Student: Which surface of the target does this minibinder cover?

Tutor: Mostly a face of β-strands, with its neighbouring loops, on a DUF3168 domain-containing protein from Viridibacillus. Structures and outcomes alike are computed rather than measured, with each effect drawn from comparing predicted interfaces.

Student: The target sequence is: MAYELPFLDLQIAIIKKLKSDPALMAKAKGVFDAVQKNQAFPYITVGEPFSMPFDTKHSTGEELNLTIHVWSQYNGKREAYELLSMCQSQLMHRGYDVTGFKIESIVRKGTQVFDDVDASTKHGVLNMKYTITNK

The 82-residue binder starts as: DDDDRRREEKRRQLRRRLERLEEAINPSDFTPRGRREALTFFYEVYFFFRDNEDEDFDDDELTDEVEELMRRLRRIIRRNRS

How do they meet?

Tutor: Mainly through binder helix 2. Its arginines face the target loops around V35 and D116, while its aromatic and polar residues lie across the strands. Helix 3 reaches target F50 and E48. Each round mutates the best design so far, the parent sequence, and is judged against it.

Student: With N52S, is binding tightened or loosened?

Tutor: Loosened, by the look of the prediction. On helix 2, binder N52 rests against target M52 and hydrogen-bonds to target N65. Serine keeps no lasting contact, probably because it is too short. The bond from binder E44 to target H69 also disappears.

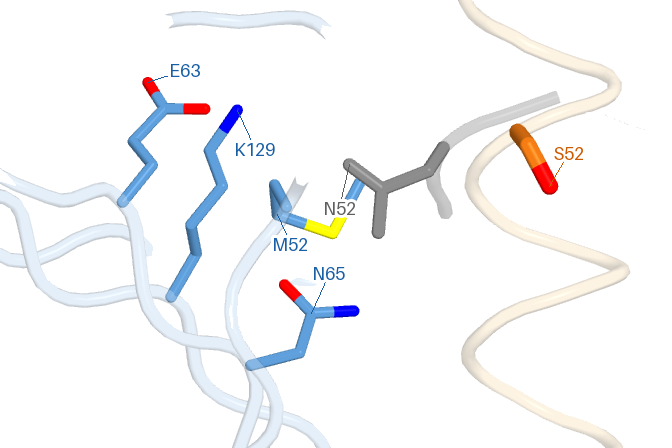
N52S near target M52, E63, N65 and K129, with the old side chain gray, the new one orange and target residues blue. Each close-up shows one of several predicted models, with close polar atoms joined by dashes; a bond that most other predictions lack is treated as absent in the text.

Student: Claim: the variant with E8R and E65Q binds better than the parent sequence. Agree or disagree?

Tutor: Agree, it is predicted to bind better, and both mutations carry forward. Position 8 on helix 1 stays clear of the target either way. On helix 3, E65 only grazes target S51, whereas Q65 hydrogen-bonds to its backbone, perhaps because an amide can donate a bond as well as accept one. Binder R35 and N52 also gain bonds to the target's D116 backbone and K129, respectively. Q65 looks the likelier contributor, but neither mutation is tested alone.

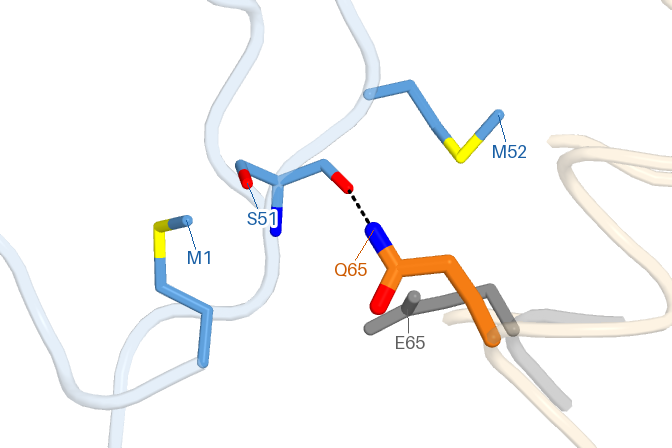
E65Q beside target S51 and M52.

Student: Say whether R35D with E61Q hurts or helps binding.

Tutor: It hurts predicted binding badly. On helix 2, R35 hydrogen-bonds to the backbone of target D116 and V117, while E61 on helix 3 lies against target M52 and P53. The variant cannot be placed reliably, so its contacts are unknown. An aspartate might be repelled by the acidic loop holding target D116 and D118, though E61Q could share the blame.

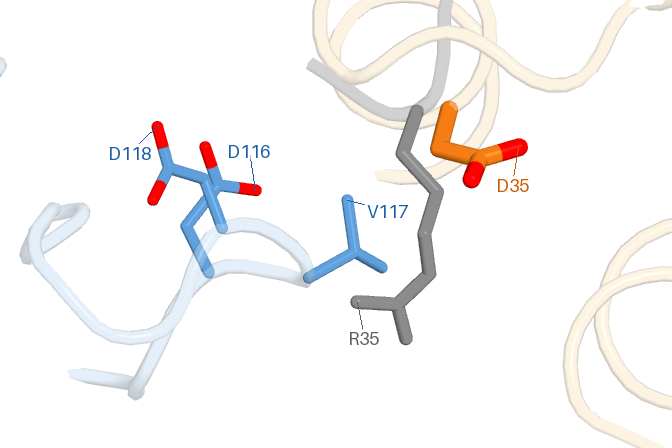
R35D beside target D116, V117 and D118.

Student: Is R36W bad news for binding?

Tutor: Yes, very bad news in the prediction. R36 on helix 2 touches target V35, W71 and V117, and with tryptophan no dependable binding arrangement emerges. A flexible arginine may fit among those residues where a broad, rigid ring cannot.

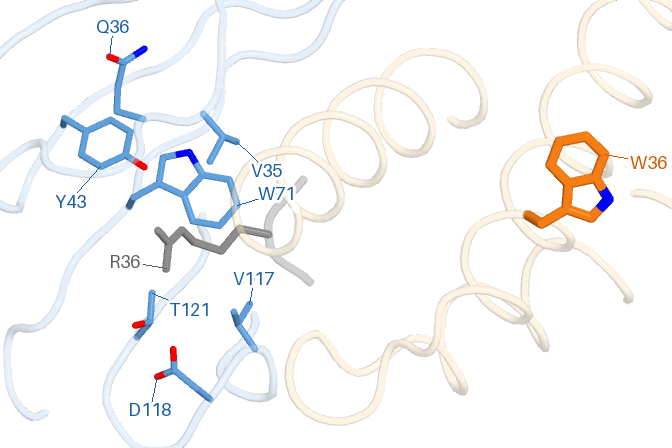
R36W laid onto the parent sequence's pose, near target V35, W71, V117 and D118.

Student: Does R33E with R36K improve binding?

Tutor: No, it makes predicted binding worse. Position 33 on helix 2 touches target K37 either way. K36 keeps target V35 and W71 but trades V117 for F41. Binder R35 swaps its backbone bonds for a salt bridge to target D116, and binder E44 loses its bond to target H69. Those lost hydrogen bonds may be the cost, but I cannot assign it to one mutation.

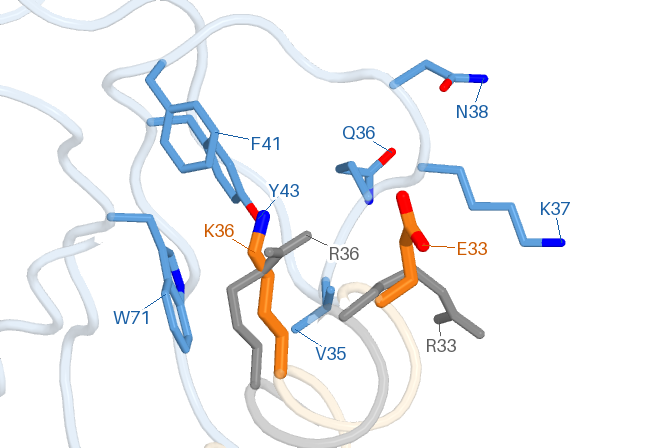
R36K and R33E near target V35, K37, F41 and W71.

Student: What's the effect of E37F with L69W?

Tutor: Negative, and strongly so, as modelled. E37 on helix 2 only brushes target V35, while L69 on helix 3 sits against target F50. The variant has no trustworthy placement. Two larger rings may crowd the interface, although either might be enough.

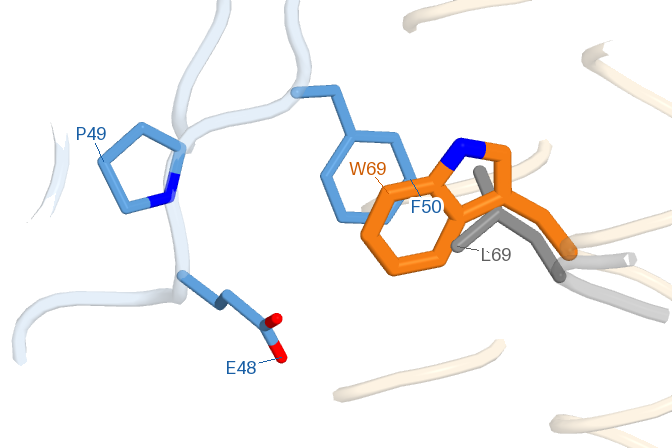
L69W beside target E48, P49 and F50.

Student: With D51S, is binding tightened or loosened?

Tutor: Tightened, going by the prediction, so S51 joins the parent sequence. On helix 2, D51 hydrogen-bonds to target N65 and touches target K109. Serine bonds to target N127 instead. A small, neutral hydroxyl may suit these asparagines because it costs less to bury than a charge. The gain comes despite binder R36 losing contact with target V35 and V117.

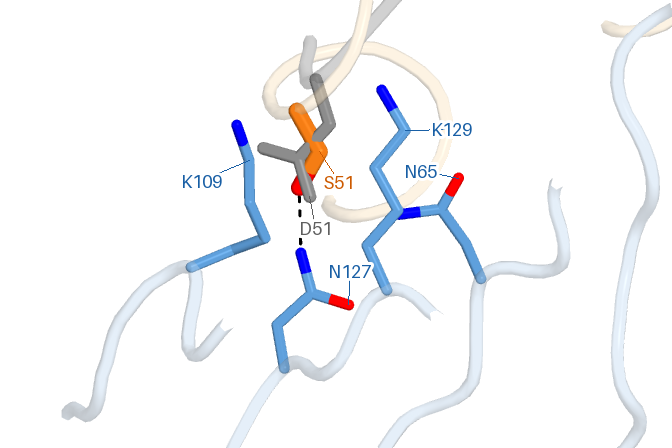
D51S among target N65, K109, N127 and K129.

Student: Say whether R35T hurts or helps.

Tutor: It hurts modelled binding severely. Threonine still touches target V117 but lacks arginine's backbone bonds to that loop. The binder shifts: helix 1 picks up target M52, P53 and E63, while helix 2 loses contacts with target H69 and F50. This single mutation suggests that R35 helps hold the whole binder in register.

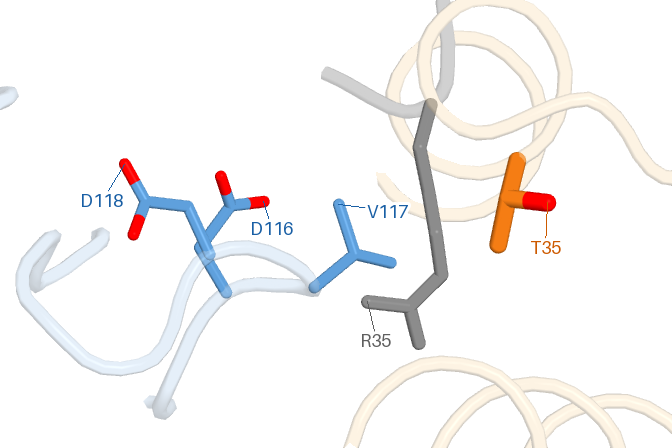
R35T beside target D116, V117 and D118.

Student: Claim: F47V with E61Y makes a better binder. Agree or disagree?

Tutor: Disagree; it is expected to bind worse. F47 on helix 2 covers target F114, V125 and N127, whereas valine reaches T67 and N127. Y61 settles against target P53, which E61 only skims, and binder N52 loses its bond to target K129. Uncovering the hydrophobic patch is a plausible cause, though the two effects are not separated.

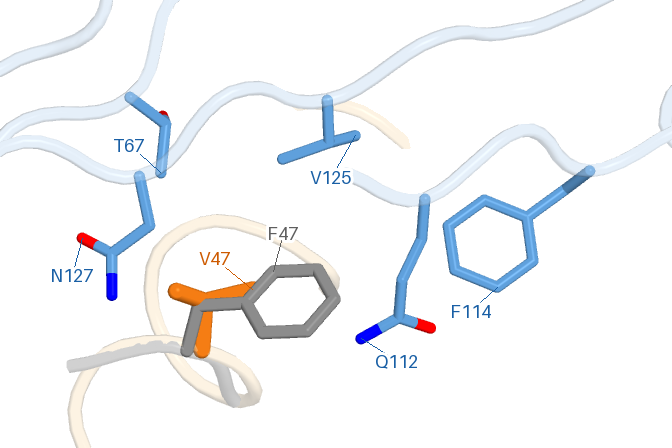
F47V near target T67, F114, V125 and N127.

Student: Is E61A with S82R bad news?

Tutor: No, neither good nor bad by prediction, so the parent sequence stays. Alanine gives up a faint contact with target M52 and P53, and position 82, at the binder's tail, has no lasting contact before or after. Little seems to be at stake at either site.

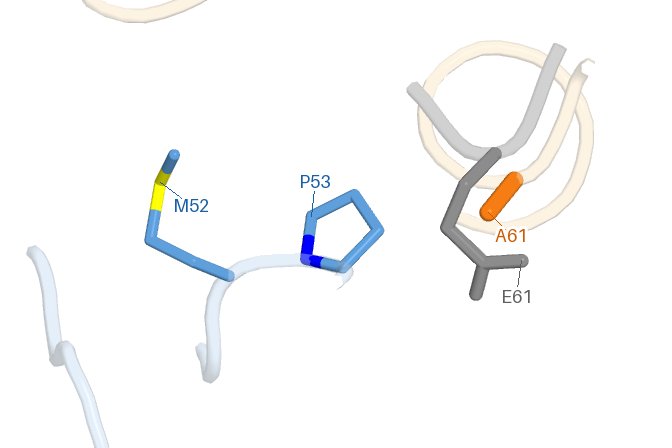
E61A beside target M52 and P53.

Student: Does R33W with R35E improve binding?

Tutor: No, computed binding is far worse. R33 only grazes target K37, but R35 bonds to the backbone of target D116 and V117. The variant yields no reliable complex. That again fits an acid being unwelcome beside an acidic loop, although the tryptophan may contribute.

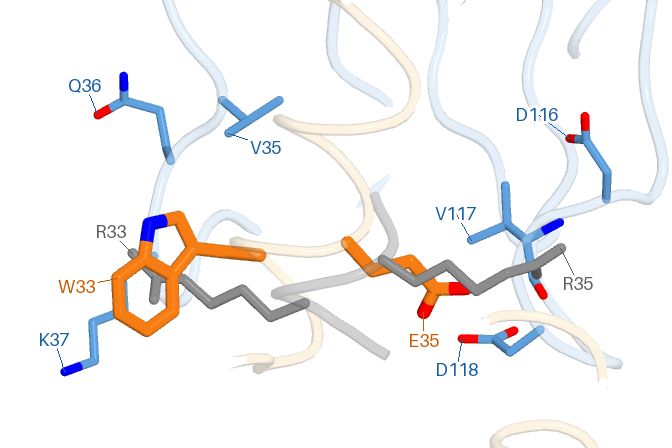
R33W and R35E near target K37, D116, V117 and D118.

Student: What's the effect of T40A with E44D?

Tutor: Positive, as predicted, and both helix 2 mutations enter the parent sequence. T40 touches target H69, whereas A40 touches target W71. D44 keeps glutamate's contacts with target G47 and F50 and its bond to H69, and adds a bond to the target's E48 backbone. Binder R36 also regains target V35. Shorter side chains may let the helix sit more snugly, but the credit belongs to the pair.

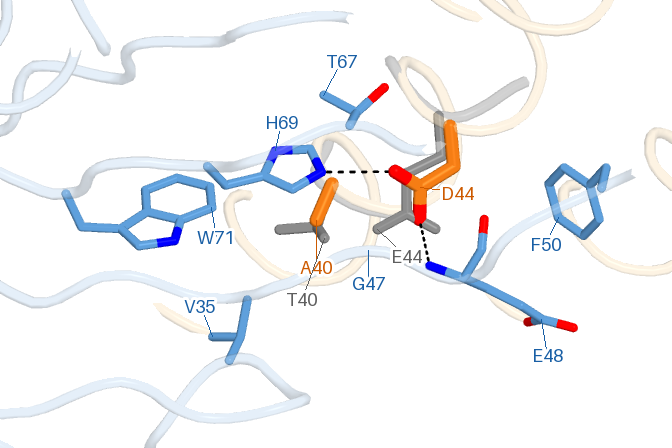
E44D and T40A near target G47, E48, F50, H69 and W71.

Student: With R35W and F47Y, is binding tightened or loosened?

Tutor: Greatly loosened, the prediction suggests. In the parent sequence, R35 lies against target V117, and F47 against target V125 and N127. The variant's placement is too uncertain to read. Tryptophan removes a positive charge near the acidic loop, and tyrosine brings a hydroxyl to a partly hydrophobic patch; either could matter.

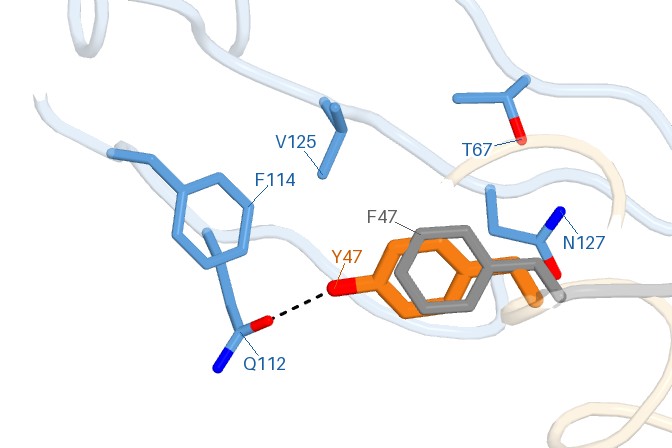
F47Y near target F114, V125 and N127.

Student: Claim: R36K with L69F beats the parent sequence. Agree or disagree?

Tutor: Disagree; its predicted binding is far worse. K36 keeps target V35 and W71 and gains a bond to target Y43, but loses arginine's salt bridge to target D118. F69 meets target F50, as leucine does. Binder E22 now approaches the like-charged target D116, and binder D44 loses target G47. Both rounds containing K36 fare worse, which casts suspicion on lysine without isolating it.

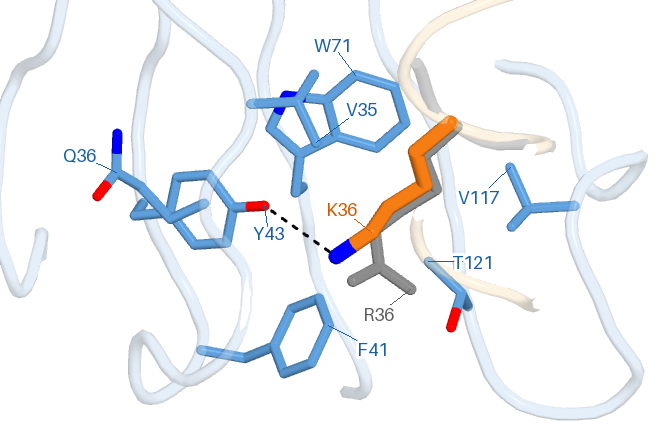
R36K near target V35, Y43 and W71.

Student: Say whether D44S with F47A hurts or helps.

Tutor: It hurts, according to the prediction. S44 still touches target F50 and bonds to H69, adding a bond to T67, but it loses G47 and the E48 backbone bond. A47 keeps target N127 and loses V125. Binder R36 gains links to target D116 and T121, which apparently cannot make up for thinner coverage of the strands.

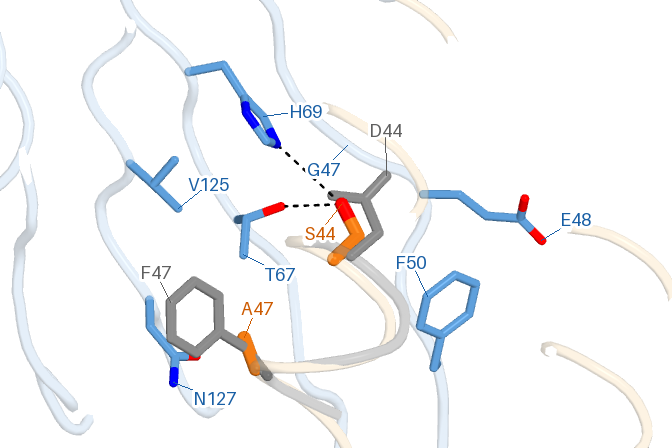
D44S and F47A near target E48, F50, T67, H69, V125 and N127.

Student: Is D3R bad news for binding?

Tutor: No, predicted binding is about the same, and the mutation is not kept. Position 3 on helix 1 has no lasting target contact with either residue, which probably explains why reversing its charge matters so little.

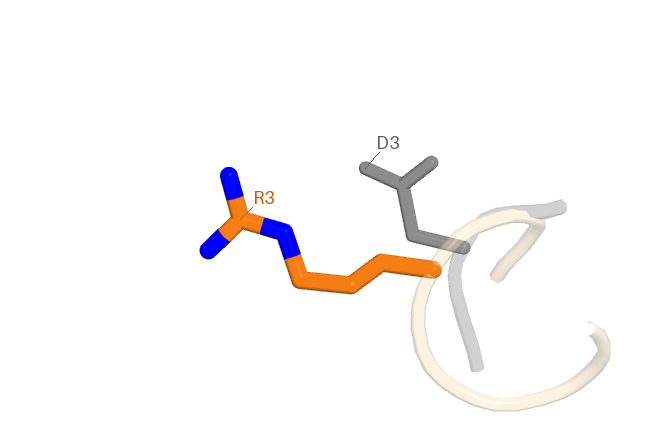
D3R, with no target residue close enough to be drawn.

Student: Does L62V improve binding?

Tutor: No, it makes modelled binding worse. Both residues, on helix 3, touch target M52, so the contacts do not explain the result. Valine's shorter reach or lower preference for helices might play a part.

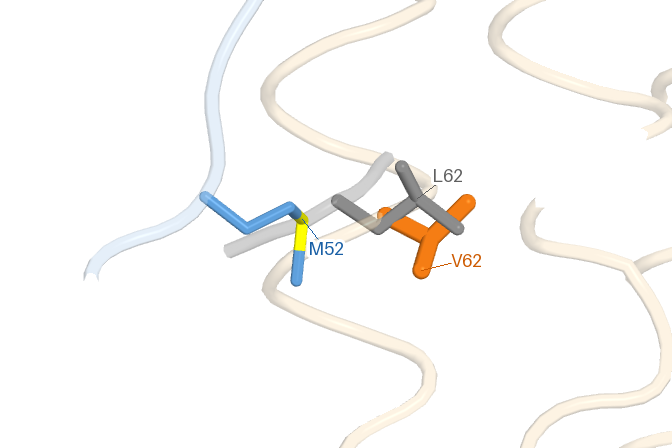
L62V beside target M52.

Student: What's the effect of E61A alone?

Tutor: Neutral, as computed, so the parent sequence keeps E61. Glutamate rests against target M52 and P53, while alanine hardly reaches M52. As in the round pairing it with S82R, that contact seems dispensable.

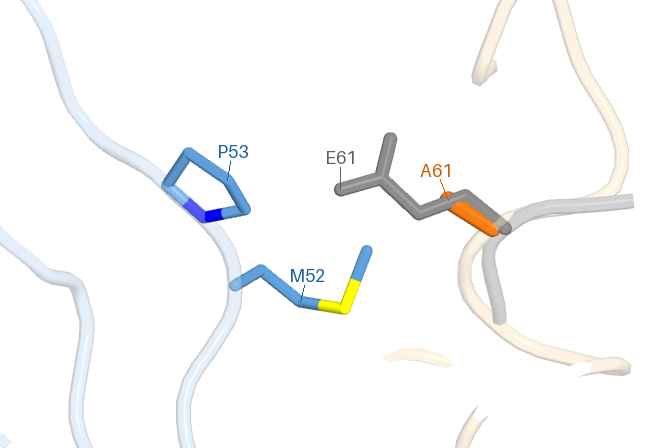
E61A next to target M52 and P53.

Student: Which design comes out best overall?

Tutor: The one carrying E8R, T40A, E44D, D51S and E65Q. It is predicted to bind far better than the start, with a confidently modelled interface. Its sequence is: DDDDRRRREKRRQLRRRLERLEEAINPSDFTPRGRREALAFFYDVYFFFRSNEDEDFDDDELTDQVEELMRRLRRIIRRNRS

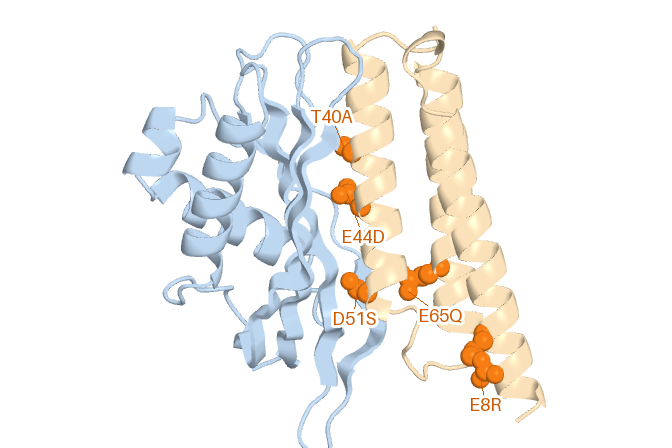
The whole final complex, with the target pale blue, the binder pale orange and side chains that differ from the start as orange spheres.

Student: So what does this target want from a binder?

Tutor: The predictions favor arginines at binder positions 35 and 36, beside the target's acidic D116 to D118 loop and W71. A single replacement at either can be very costly. Along the strands, they favor compact residues: A40 and D44 as a pair, facing target W71, H69 and the E48 backbone, and S51 facing target N65 and N127. Smaller is not always better, since position 52 prefers asparagine to serine beside target N65, and position 62 prefers leucine to valine against target M52.

The favored design also covers target F50 with binder F41, V45, F48 and L69, target F114 with Y43, and target V125 with F47. Binder Q65 bonds to the target's S51 backbone, and R72 pairs with target E48. None of those positions is tested alone.

The predictions argue against acids at binder position 35 and, on the evidence of paired mutations, against replacing F47 or putting an aromatic ring at 69. Changes at binder positions 3 and 82, or alanine at 61, appear to offer little either way.